User: The target is an HTH marR-type domain-containing protein from Rhodococcus.

Target sequence: MSPLFPVDGFRVLDSMLTNARRVSRELNTILAEIGLREDSWRTLLALEARPGMLMSDIAEALTVSNATVTRLVNDLVDEGSVYRKPGPDDGRSIVVHLSRQGRQRLARANALIEGRLDFTPIAPSFHTLSR

Starting antibody Fv, numbered sequentially along each chain: VH: EVQLVESGGGLIQPGGSLRLSCVVSGFTIGYNLMSWIRQAPGKGLEWVSVIMISGSTSYADSVKGRFTISRDSSQNTLYLQMNSLRAEDTAVYYCARLRIPHVAWGQGTLVTVSS VL: DIQMTQSPSPLSASVGDRVTITCQASQDISKFLNWYQQKPGKAPKLLIHDASTLQAGVPSRFSGSGSGTDFTFTISSLQPEDIATYYCQQSLEIPYTFGGGTKVEIK

Predicted complex (target, then binder):
Amino acid sequence: MSPLFPVDGFRVLDSMLTNARRVSRELNTILAEIGLREDSWRTLLALEARPGMLMSDIAEALTVSNATVTRLVNDLVDEGSVYRKPGPDDGRSIVVHLSRQGRQRLARANALIEGRLDFTPIAPSFHTLSR
Amino acid sequence: EVQLVESGGGLIQPGGSLRLSCVVSGFTIGYNLMSWIRQAPGKGLEWVSVIMISGSTSYADSVKGRFTISRDSSQNTLYLQMNSLRAEDTAVYYCARLRIPHVAWGQGTLVTVSS
Amino acid sequence: DIQMTQSPSPLSASVGDRVTITCQASQDISKFLNWYQQKPGKAPKLLIHDASTLQAGVPSRFSGSGSGTDFTFTISSLQPEDIATYYCQQSLEIPYTFGGGTKVEIK
């Protein structure tokens, strides 16, 4: 039996999970002010970075089920933030695009987040985000 | 304790350049949206520029193309490079963190543009 | 850009008076409106954020209300230490524009 287990490693993991939950809660509070949820915002953010995503690409990017993506995209289509197109594979898949209204809504959301969210607890992740 | 300390203001002729500095303590500038706001003598507050956490920047139309906001996270310092200065740029320049509800302002540094 | 129109400017009142300052946005900004106090030679101080939420330590005689495009800032009973210029600022989108300011003086 190892005499030492790296307690700092478990504390780092616990801290990451705690910070993620705290950030998610705070983020949802901010986004609720403009009628958005975290997963909807994350979908818009992904579509801004990569125009025209397959439904399966969205599910992978968000780490959620295909059923969850279907509901998210349905809600976003209903509000005019995204639209669907048949994919290049004979239309056997669905490609999702960010609309003009969706871009405006995303820009507004991002400004609110930067003006309200304390990013200090997620500081170790910033280098990954900046590339 | 949060502090923002501006420096680099002074008297300059029209067409000249100045670089303002804002040394920050008590928080990390790279984790916060940071702004420059100015106030001409006897006038109101005017937003000048912002640098986003992502590094994206934005400028008021009156300074676009002449001013550049930047930051050095290793020195926890915000900068405003001001080129092609004009008389209407005369103002006290404030460095600010405008994150609600924990807003913080510096004391300001005076820039006077006059012949 | 969202324009913020502030009135009155200036304003004279007596100690103990109710003081009301209004701010109008050029478009719907929901509740995303802040109020600052600035005394001569000093940086602005945030008093109220999100239309009506008082900052910690701000006296209860200060209040704010409104949503959409029309906002009101009130000092229920003006005190001598309230002599300052007051600014509204929208925080819905960049640039975070300010109103023109209202200088409050004791007559």

Expert: All structures and outcomes here are computed predictions, with no experimental confirmation.

User: How does VH Leu33Met compare with the starting sequence in affinity?

Expert: It is predicted to outperform it. In CDR-H1, leucine rests against target Glu114, while methionine also reaches Gly115. The longer, flexible side chain may fit better over the backbone that glycine leaves exposed, although VH Tyr31 loses contact with target Phe119. This mutant becomes the parent sequence.

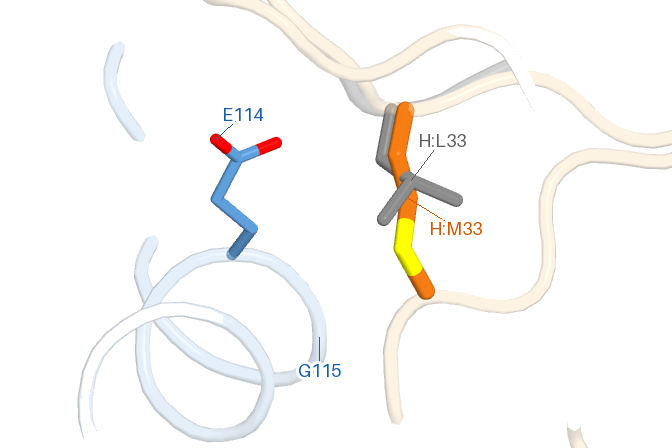
VH Leu33Met beside target Glu114 and Gly115, with the old side chain gray, the new one orange and target residues blue. Here and below, any dashes link polar atoms that lie close in one sampled model; some don't hold up in repeat predictions, and the text doesn't count them.

User: Would VH Ile53Val + VH Arg99Gly outcompete the parent sequence?

Expert: No, it is predicted to lose. Valine in CDR-H2 keeps the backbone hydrogen bond to target Glu114 and the contact with Phe119, but misses Phe126. In CDR-H3, arginine lies along target Gly115, Arg116 and Asp118, whereas glycine only grazes Gly115. New hydrogen bonds from VH Ser54 to target Glu114 apparently cannot offset the lost surface. Either edit could be responsible, and neither is kept.

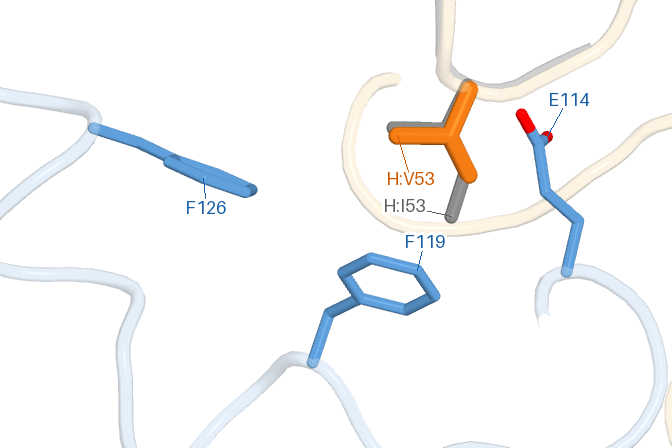
VH Ile53Val with target Glu114, Phe119 and Phe126.

User: Would switching to VL Phe32Leu improve our hit?

Expert: No, it is modelled as a lateral change. The CDR-L1 phenylalanine touches target Glu33, Leu112 and Arg116, and leucine retains only Glu33. The ring's extra reach seems to contribute little. The parent sequence stays.

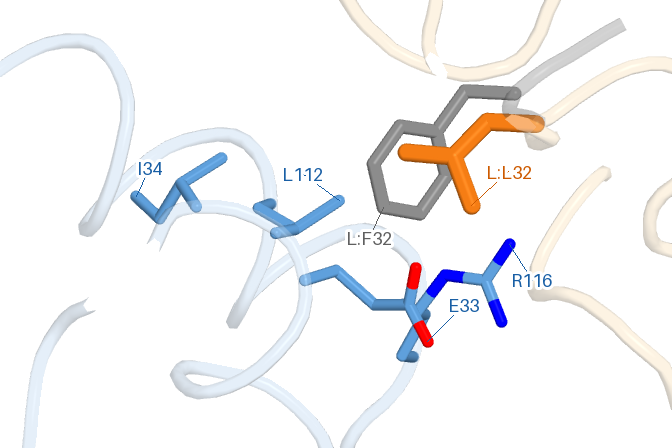
VL Phe32Leu with target Glu33, Ile34, Leu112 and Arg116.

User: Is VL Tyr96Trp better, worse or a tie?

Expert: A predicted tie, so it is set aside. This CDR-L3 tyrosine skims target Ala111 and Gly115, while the larger tryptophan settles against Gly115. VL Gln27 and Glu93 gain contacts with target Arg108, but VH Tyr31 loses target Phe126 and VH Ile100 loses target Arg116. These shifts may cancel out.

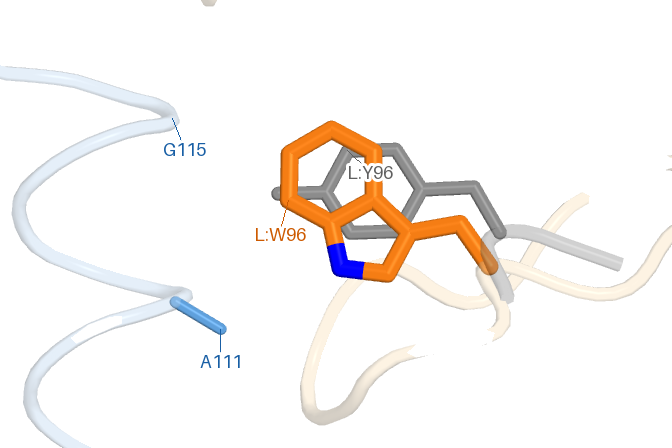
VL Tyr96Trp with target Ala111 and Gly115.

User: For binding, is VH Met52His + VL Phe32Trp a gain, a loss or neutral?

Expert: Neutral, by prediction. Histidine in CDR-H2 keeps methionine's contact with target Glu114 and adds a hydrogen bond to it. Tryptophan covers target Glu33, Leu112 and Arg116, just as phenylalanine does. The added bond may only repay the cost of displacing water from polar groups. Neither edit is retained.

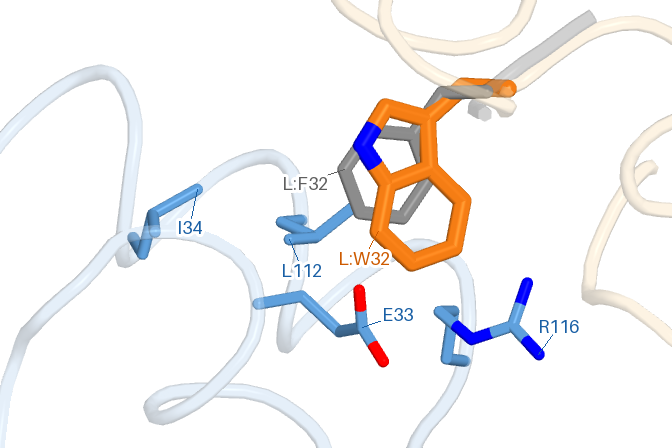
VL Phe32Trp with target Glu33, Ile34, Leu112 and Arg116.

User: Does VL His49Asp give the target a stronger partner?

Expert: No, an equivalent one in the predictions. Neither side chain makes lasting contact with the target from this framework position, which probably explains why the added negative charge does so little. Elsewhere, VH Tyr31 trades target Phe126 for Phe119, and VL Tyr96 gains a hydrogen bond to the backbone of target Ala111. The parent sequence is unchanged.

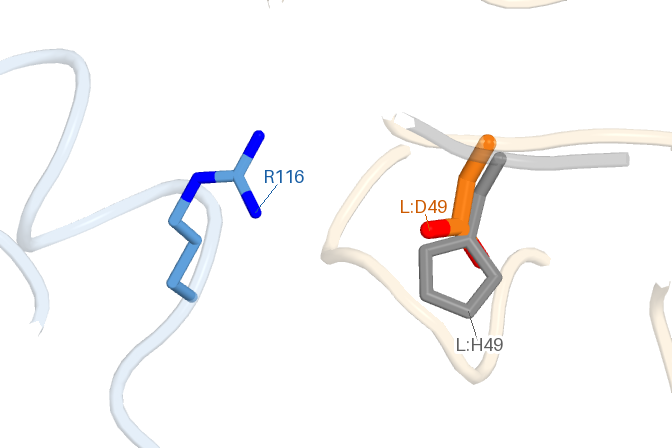
VL His49Asp with target Arg116.

User: How does VH Ile53Val + VL Asp50Phe compare with the parent sequence?

Expert: It is predicted to fall far short and is dropped. No reliable binding arrangement emerges, so the new contacts are unknown. Phenylalanine cannot replace the salt bridge between Asp50 in CDR-L2 and target Arg116, and valine shortens the side chain beside target Phe119 and Phe126. The earlier mutant with VH Val53 still docks, which casts suspicion on the lost salt bridge without isolating it.

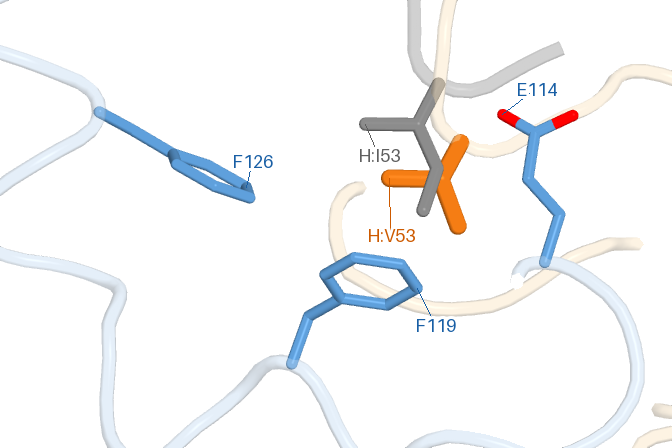
VH Ile53Val with target Glu114, Phe119 and Phe126.

User: Would VH Met33Arg + VL Leu92Ser outcompete the parent sequence?

Expert: No, it is expected to lose heavily, and its placement on the target is too uncertain to read. In the parent sequence, VH Met33 covers target Glu114 and Gly115, while Leu92 in CDR-L3 leans on target Arg108. An arginine might seem suited to Glu114, but it could crowd this close fit, and serine gives up leucine's nonpolar surface. Their effects cannot be separated, and both are discarded.

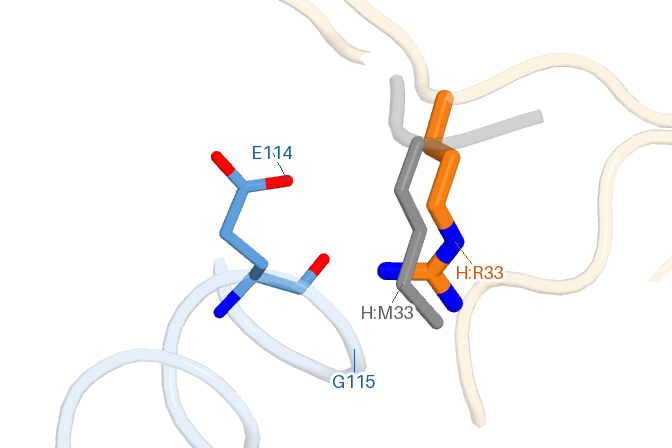
VH Met33Arg with target Glu114 and Gly115.

User: Would moving to VL Gln27Asp + VL Tyr96Asn improve our hit?

Expert: No, the predicted move is sideways. The CDR-L1 glutamine only brushes target Arg108, as the tyrosine does Ala111 and Gly115. Neither shorter replacement holds a contact, so aspartate forms no steady salt bridge with Arg108. There seems to be little to lose at either position in this parent sequence, which stays.

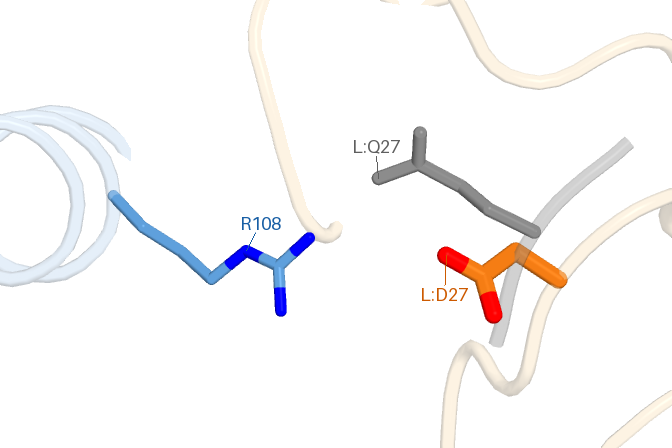
VL Gln27Asp with target Arg108.

User: How would you tag VL Phe32Leu + VL Ser91Arg: better, worse or tie?

Expert: Better, as computed. Leucine keeps target Glu33 and Leu112 but lets go of Arg116. In CDR-L3, serine lightly touches target Leu112 and Arg116, and arginine lightly touches Leu112 and Gly115. Elsewhere, VH Met52 gains target Ala111, VL Gln27 hydrogen-bonds to target Arg108, and VL Glu93 nestles against that same arginine.

VL Phe32Leu alone is neutral, so VL Ser91Arg appears to matter, by itself or together with the smaller leucine. Its own contacts are too faint to explain the gain, which may come from a resettled interface. Both edits enter the parent sequence.

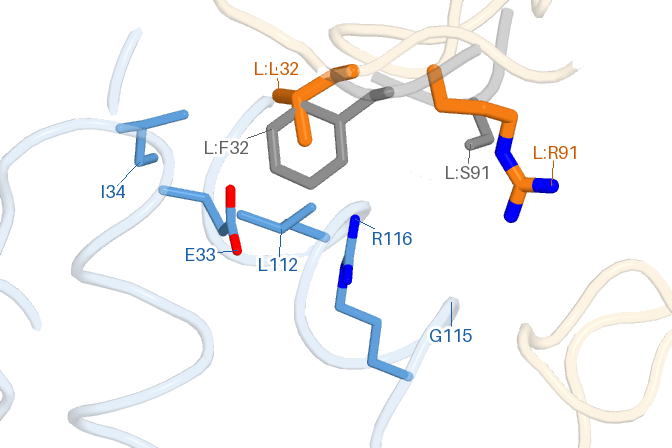
VL Phe32Leu + VL Ser91Arg with target Glu33, Ile34, Leu112, Gly115 and Arg116.

User: Is VH Ser54Gly + VH Arg99Asn a gain, a loss or neutral?

Expert: A predicted loss, so neither carries forward. Serine and glycine in CDR-H2 both just graze target Glu114. Asparagine keeps target Gly115 but gives up arginine's contacts with Arg116 and Asp118. The shorter reach at VH 99 is the likelier cause, though glycine could also loosen its loop.

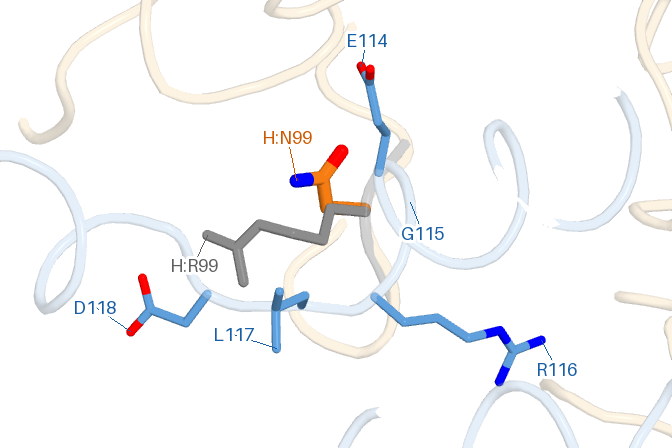
VH Arg99Asn with target Glu114, Gly115, Arg116, Leu117 and Asp118.

User: Does VH Arg99Gly + VL Tyr96Leu make a stronger partner?

Expert: No, a much weaker one is predicted, with no dependable docked structure. Glycine removes the side chain spanning target Gly115, Arg116 and Asp118. Leucine lacks the hydroxyl for the hydrogen bond that VL Tyr96 makes to the backbone of target Ala111 in this parent sequence. Losing both may be too much, and the edits are dropped.

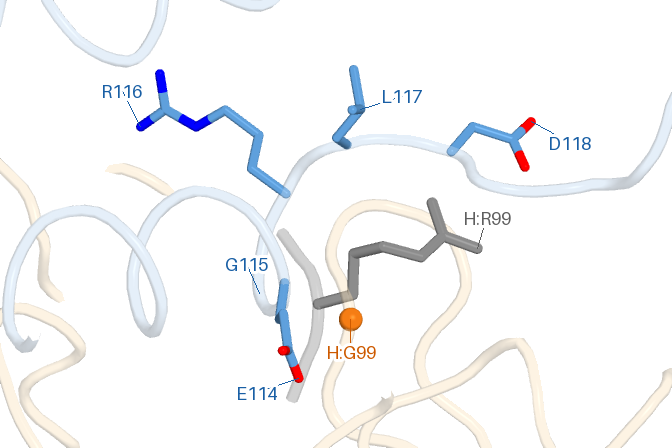
VH Arg99Gly with target Glu114, Gly115, Arg116, Leu117 and Asp118.

User: How does VH Leu98Pro + VL Tyr96Trp compare in affinity?

Expert: It is predicted to outperform the parent sequence and replaces it. Proline, like leucine, hardly meets target Gly115, but it may stiffen CDR-H3. Tryptophan exchanges the hydrogen bond to target Ala111 for packing against that residue, and VL Arg91 gains a hydrogen bond to the backbone of target Gly115. VL Tyr96Trp alone is neutral in an earlier background, so the gain could reflect the proline, tryptophan's changed surroundings, or both.

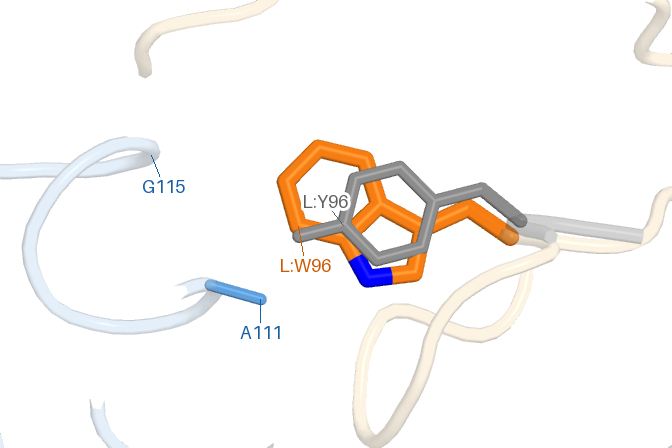
VL Tyr96Trp with target Ala111 and Gly115.

User: Would VH Arg99Lys + VL Leu32Tyr outcompete the parent sequence?

Expert: No, it is predicted to lose by a wide margin and is not kept. Lysine preserves the charge but swaps arginine's contacts with target Gly115, Arg116 and Asp118 for a hydrogen bond to the Leu117 backbone. Tyrosine keeps target Leu112 and gains Arg116 but loses Glu33. VH Tyr31 also loses target Thr120, and the hydrogen bonds from VL Gln27 to target Arg108 and from VL Arg91 to target Gly115 disappear. Arginine's broad, flat tip may matter beyond its charge, or tyrosine may crowd VL Arg91.

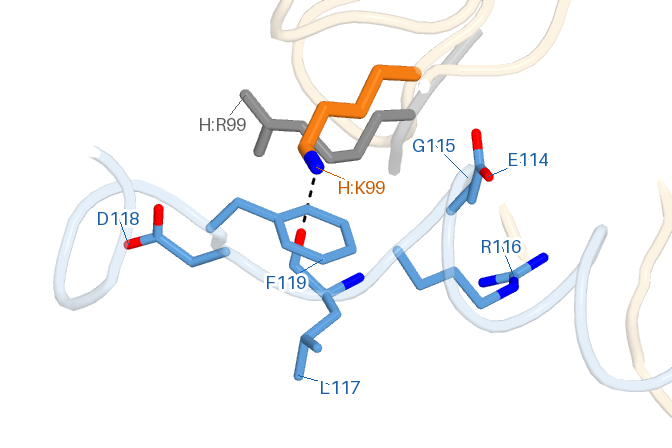
VH Arg99Lys with target Glu114, Gly115, Arg116, Leu117, Asp118 and Phe119.

User: Which design is best overall?

Expert: The one carrying VH Leu33Met + VH Leu98Pro + VL Phe32Leu + VL Ser91Arg + VL Tyr96Trp. It is predicted to bind far better than the starting sequence, with moderate confidence in the modelled interface.

Final sequence: VH: EVQLVESGGGLIQPGGSLRLSCVVSGFTIGYNMMSWIRQAPGKGLEWVSVIMISGSTSYADSVKGRFTISRDSSQNTLYLQMNSLRAEDTAVYYCARPRIPHVAWGQGTLVTVSS VL: DIQMTQSPSPLSASVGDRVTITCQASQDISKLLNWYQQKPGKAPKLLIHDASTLQAGVPSRFSGSGSGTDFTFTISSLQPEDIATYYCQQRLEIPWTFGGGTKVEIK

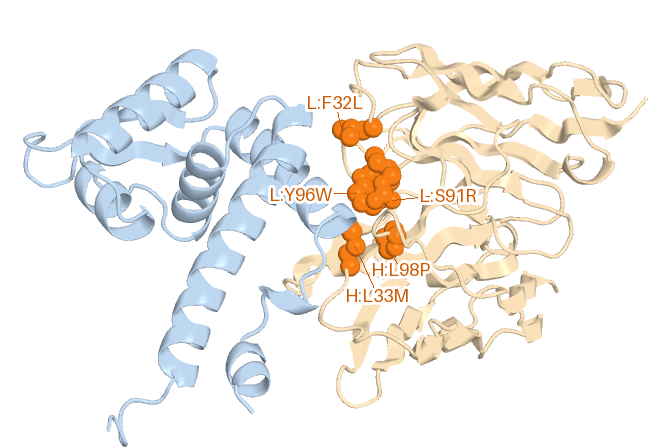
The whole final complex, with the target pale blue, the binder pale orange and side chains that differ from the start as orange spheres.

User: What does this target want from a binder?

Expert: The predictions favor close cover of target Ala111 through Phe119, where the helix runs into a loop. Flexible, nonpolar methionines at VH 33 and 52 sit against target Glu114, and VH Ile53 adds a backbone hydrogen bond there while reaching Phe119. Target Gly115 offers its backbone to VH Ile100 and VL Arg91, and the long VH Arg99 spans target Gly115, Arg116 and Asp118.

Acidic side chains meet the target's arginines: VL Asp50 pairs with Arg116, and VL Glu93 with Arg108, flanked by nonpolar VL Leu92. VL Leu32 with Arg91, and VL Trp96 with VH Pro98, are favored as pairs.

The predictions argue against replacing VH Arg99, even with lysine, and against removing the charge at VL 50 or combining VH Arg33 with VL Ser92, although all these warnings come from paired edits. Adding an acid at VL 27 or 49, where it makes no steady contact, brings no predicted benefit.